Side-chain preferences of a minibinder directed at YtrA

A leucine on a helix of the target, the HTH-type transcriptional repressor YtrA from Eubacteriales, was the most distinctive residue of the binding site. Aromatic and aliphatic side chains from the second and third helices of a 90-residue minibinder converged on it in the starting design. All structures and outcomes were computed rather than measured, with binding judged by how a prediction model rated each variant's interface.

The target sequence was: MPYHFNDTQPIYLQIIRLIKLNIVSGRWLPGERAPAVRELAVQYGVNPNTVQRSLSELEREGLMYSERTSGRFITKDAKQIQTVRDQMAQEYILQFVKNMLELGYHPQQIVTILEEEVEKSHEQ

The starting binder was: MDKEFLKEILKEIKEIRKESEKMSAEEAESKMLKVMADAYLDAKSQEDANFAYSLVIEFVKRIKGKEATKELAEELFKAFIEMIEEALKQ

That leucine, L94, shared its helix with target residues Q90, E91, Q95, V97, K98 and L101. Beyond a short loop bearing H106, the site continued over P107, Q108 and V111. Every replacement was made in the binder, and each mutant was built from and compared with the best sequence so far, called the working design.

The first mutant, A37→V + V60→L, improved the modelled interface and became the working design. On binder helix 2, A37 had only grazed target L94 and V97, whereas valine packed against both and against K98, plausibly filling spare room with nonpolar surface. On helix 3, L60 kept the contact with target V111. Binder Y40 gained a hydrogen bond to the backbone of target E91, and binder K64 reached V111, although binder S30 and L41 lost their links to target H106 and Q95. Neither replacement could be credited alone.

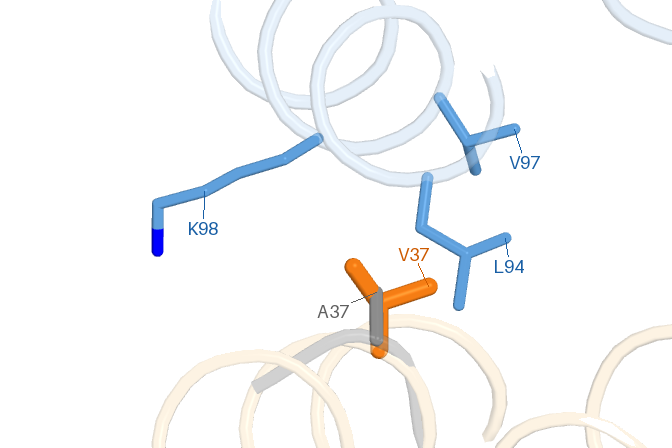
A37→V beside target L94, V97 and K98, with the old side chain in gray, the new one in orange and target residues in blue. These views use one predicted model apiece and draw its polar contacts as dashes; the discussion ignores those that don't recur across predictions.

For V37→R + Q46→I, the predicted effect was negative. Arginine still met target L94 and K98 but exchanged V97 for L101, and the salt bridge from binder D38 to K98 disappeared. A positive charge probably suited this nonpolar patch beside a lysine poorly, though the second replacement may have contributed. Position 46, on helix 3, brushed target Q87 with either side chain.

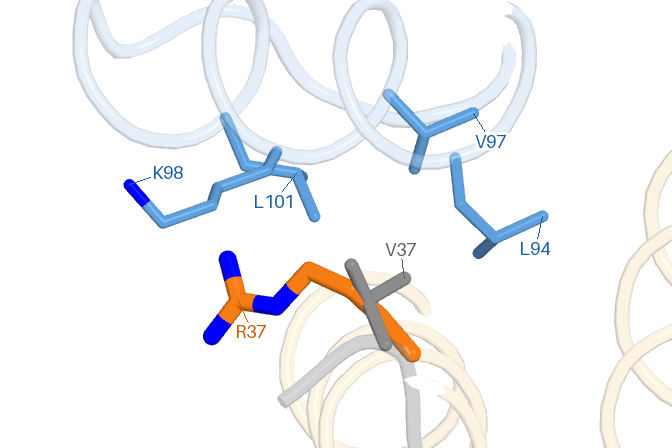
V37→R with target L94, V97, K98 and L101.

Y53→L + V56→I, both on helix 3, was predicted to diminish binding sharply. Y53 had rested against target Q90 and L94, and V56 against L94. The mutant could not be placed reliably on the target, so disturbed packing around L94 was only an inference from the old contacts.

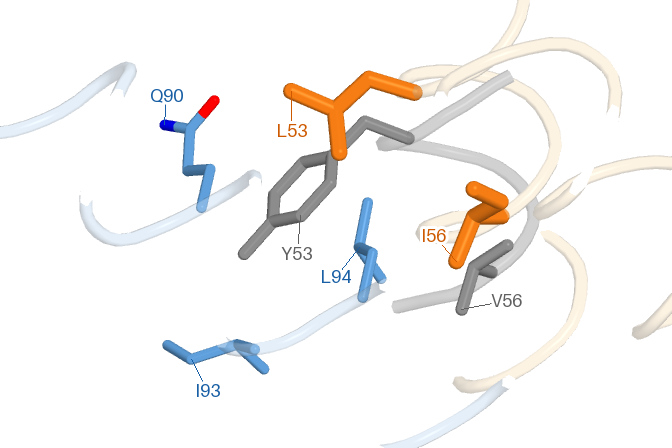
Y53→L + V56→I with target Q90, I93 and L94.

N50→M + K66→Y left the modelled interface essentially unchanged and was not carried forward. Methionine gave up a marginal contact between helix 3 and target Q90. Loop position 66 kept its hydrogen bond to target Q108, understandably for a bond made through the backbone.

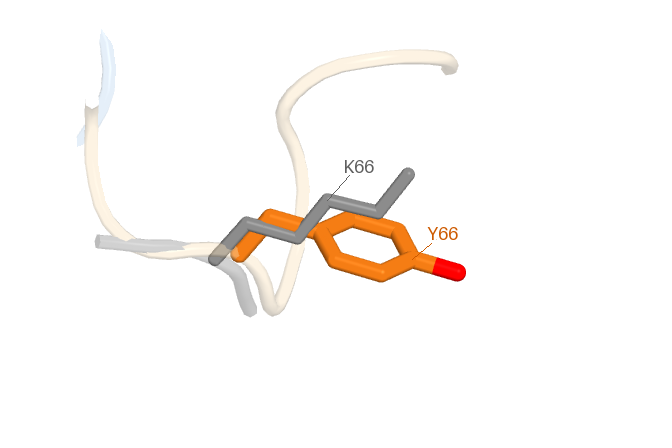
K66→Y, with no target residue near enough to be drawn.

With V37→I + L60→A, the modelled interface deteriorated. Isoleucine touched the same target residues as valine, but alanine no longer reached V111. Also lost were binder K64's contact with V111 and binder Y40's hydrogen bond to target E91. Shortening position 60 was the likelier cause, although extra bulk at 37 could not be excluded.

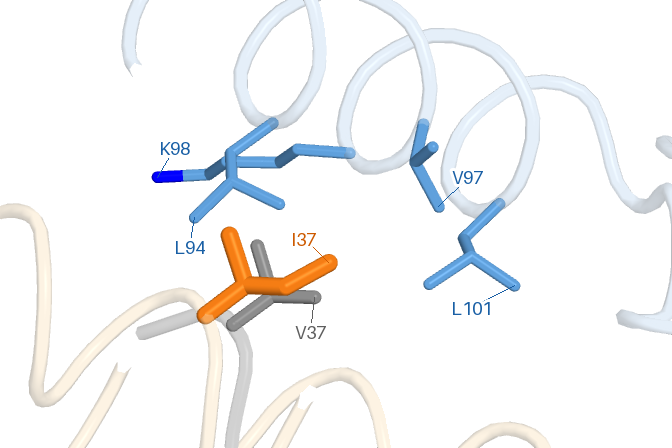
V37→I with target L94, V97, K98 and L101.

The predicted effect of Y53→L + E67→Q was strongly negative. Leucine at 53 retained target Q90 but lost L94, while loop position 67 remained at the fringe of target Q108. Binder L60 and K64 both left target V111, and new contacts, including a salt bridge from K64 to target E115, did not compensate. The tyrosine ring seemed to span Q90 and L94 in a way that leucine could not.

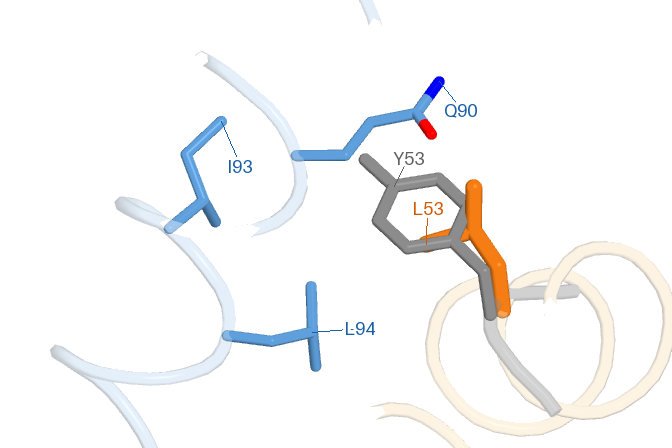
Y53→L with target Q90, I93 and L94.

E29→I + L60→V was predicted to diminish binding. On helix 2, isoleucine preserved the packing against target P107 but could not supply glutamate's hydrogen bond to Q108. The shorter V60 scarcely reached target V111, and binder F59 came away from P107. Either the polar loss or the looser packing could have been responsible.

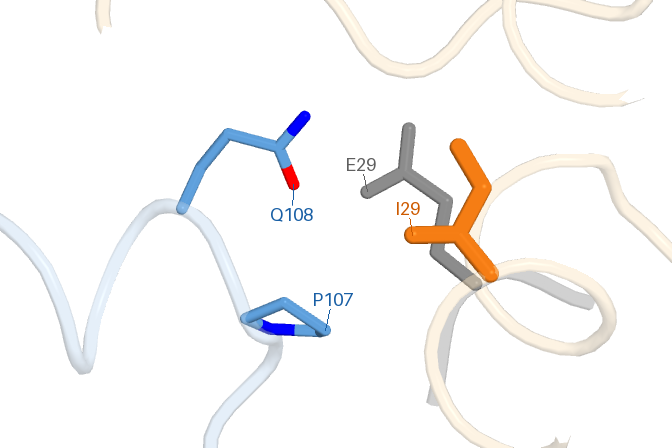
E29→I with target P107 and Q108.

The mutant L33→V + L72→I had a neutral predicted effect and was set aside. Valine on helix 2 held target L101 and P107 but lost V97, and position 72 on helix 4 lost a faint contact with target Q108. Binder E29 and F59 also ceased to pack against P107. The contacts did not explain why these losses were tolerated.

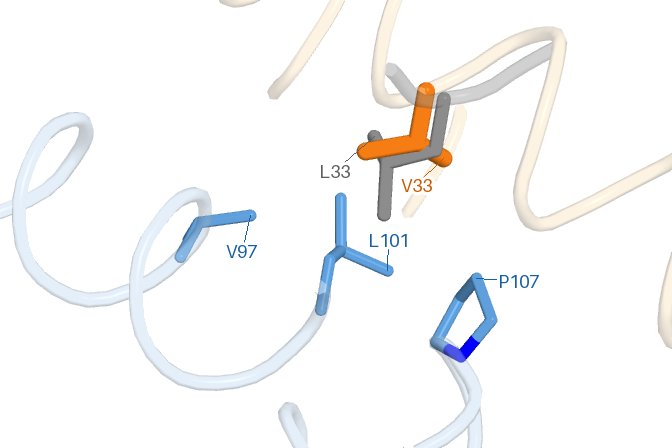
L33→V with target V97, L101 and P107.

A68→P + A73→V made little difference to predicted binding, and the working design stood. The loop proline lay more closely against target Q108 than alanine had, without evident benefit. Position 73, on helix 4, had no consistent contact with the target in either form.

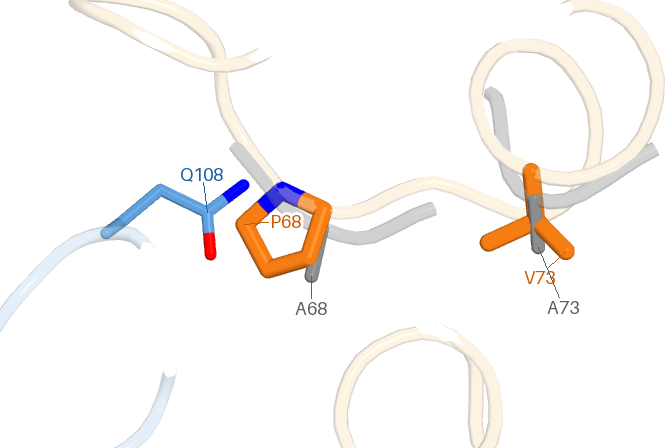
A68→P + A73→V with target Q108.

L41→F + I57→M was predicted to boost binding, and both replacements entered the working design. On helix 2, L41 had by then packed only against target K98, whereas phenylalanine covered L94, Q95 and K98. Its broad ring probably suited the surface formed by the leucine and the methylene groups of its polar neighbours. M57 on helix 3 came lightly against target I93 and L94, where isoleucine had made no lasting contact, so it may have shared in the gain. Meanwhile, binder V37 lost its packing against L94, and binder Y40 its packing against target Q90.

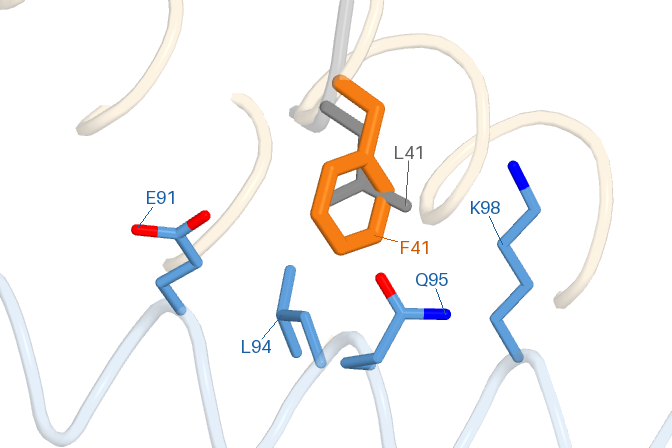
L41→F with target E91, L94, Q95 and K98.

Y40→F + I63→V left predicted binding about level and was not retained. Without its hydroxyl, position 40 on helix 2 lost the hydrogen bond to target E91, but the ring still lay against E91 and L94 and added Q90. On helix 3, valine kept target P107 and Q108 while losing V111. Ring packing at 40 therefore appeared to matter more than the hydrogen bond.

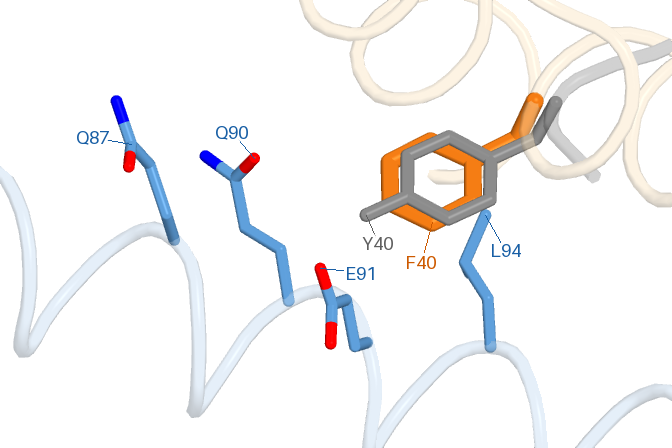
Y40→F with target Q87, Q90, E91 and L94.

For K34→Q + I63→V, the predicted effect was negligible, and neither replacement was kept. Glutamine on helix 2 settled against target L101, which lysine had merely skimmed. V63 again fell short of target V111, while binder L60 gained a contact with P107. Small gains and losses may have cancelled.

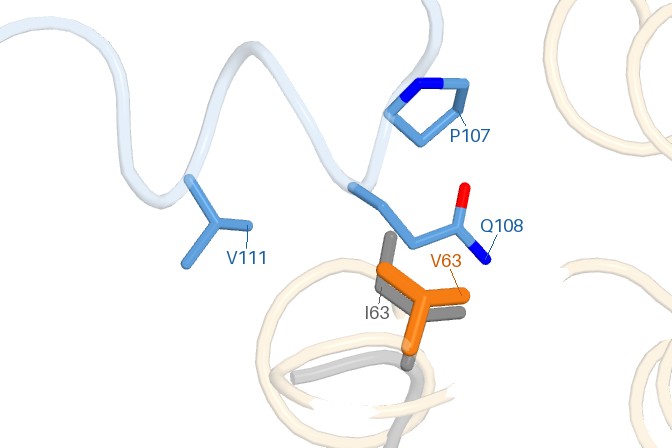
I63→V with target P107, Q108 and V111.

E21→G + K44→E neither improved nor harmed the modelled interface appreciably and was set aside. These positions, on helix 1 and in a loop respectively, had no stable contact with the target before or after, which probably explained why their charges mattered so little.

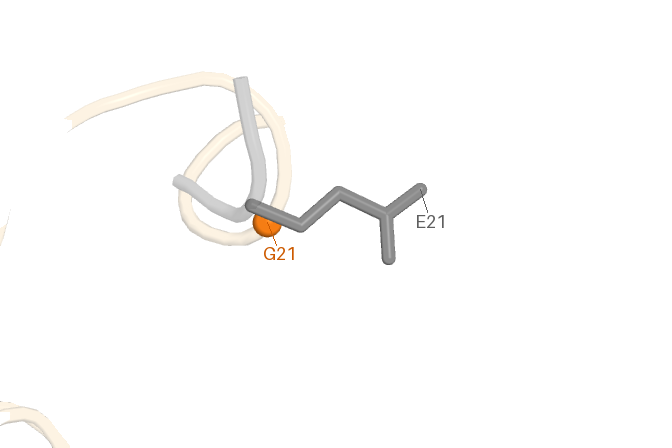
E21→G, with no target residue close enough to be shown.

After Y53→I + K64→W, the modelled interface deteriorated. Isoleucine still touched target Q90 and L94, and the loop tryptophan touched V111 as lysine had. Binder V37 and M57 even gained packing against target L94 and I93, respectively, so the contacts alone did not account for the decline. Loss of the aromatic ring at 53 was consistent with the leucine mutants, although the bulky tryptophan may also have mattered.

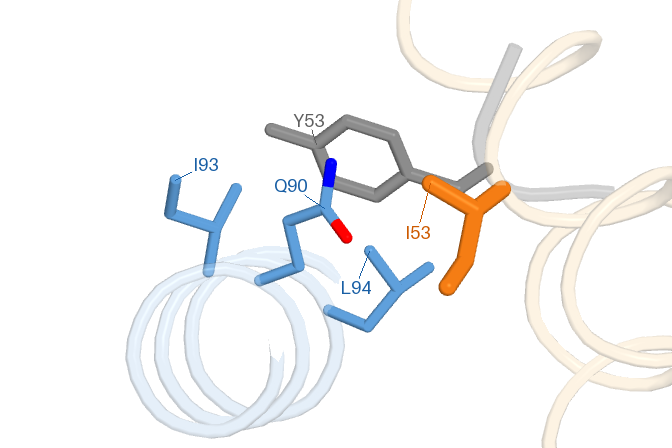
Y53→I with target Q90, I93 and L94.

Y53→L + V56→R had a large negative predicted effect. No dependable bound arrangement emerged, so new contacts could not be assigned. The mutant removed the ring that had covered target Q90 and L94 and put a charge where valine had met L94, both plausibly unfavourable beside a hydrophobic side chain.

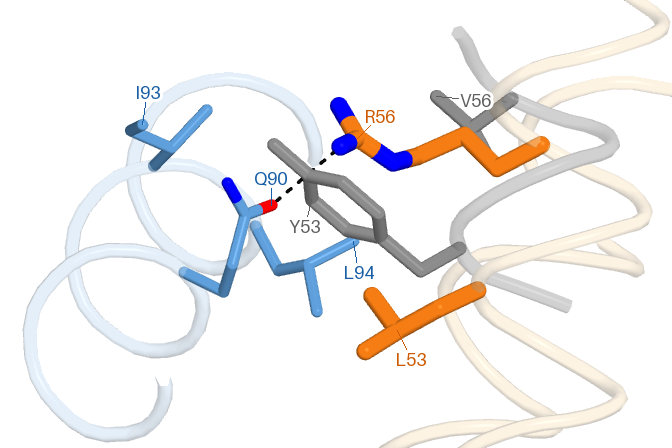
Y53→L + V56→R with target Q90, I93 and L94.

With F5→Y + I63→V, predicted binding stayed much the same, and the working design was retained. Position 5 on helix 1 made no regular contact with the target as either residue. V63 once more kept target P107 and Q108 without V111, suggesting that this particular contact was dispensable.

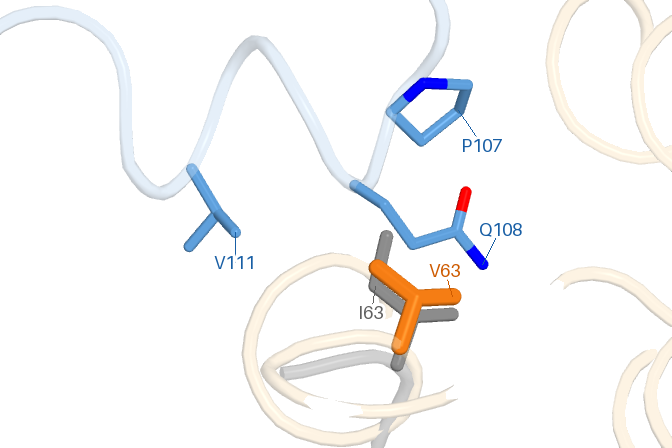
I63→V beside target P107, Q108 and V111.

The best design overall carried A37→V + L41→F + I57→M + V60→L. Its interface was predicted with confidence and was greatly improved over that of the starting binder.

Its sequence was: MDKEFLKEILKEIKEIRKESEKMSAEEAESKMLKVMVDAYFDAKSQEDANFAYSLVMEFLKRIKGKEATKELAEELFKAFIEMIEEALKQ

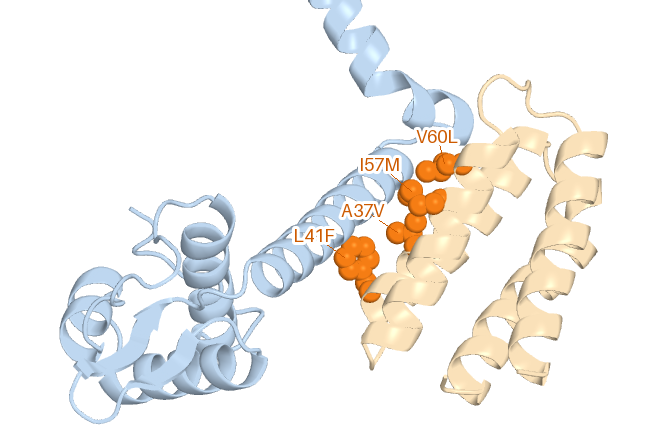
The final complex, with the target in pale blue, the binder in pale orange and side chains that differ from the start as orange spheres.

Taken together, the predictions favoured a binder that surrounded target L94 and its neighbours with aromatic and nonpolar side chains, although paired replacements left individual contributions uncertain. The preferred binder residues were tyrosine at 53, phenylalanine at 41 accompanied by methionine at 57, either tyrosine or phenylalanine at 40, and valine at 37 and 56. Toward target P107, Q108 and V111, the predictions favoured leucine at binder position 60 and a hydrogen-bonding glutamate at 29, while tolerating valine at 33 and 63. They argued against leucine or isoleucine at 53, arginine at 37 or 56, and a shorter side chain at 60.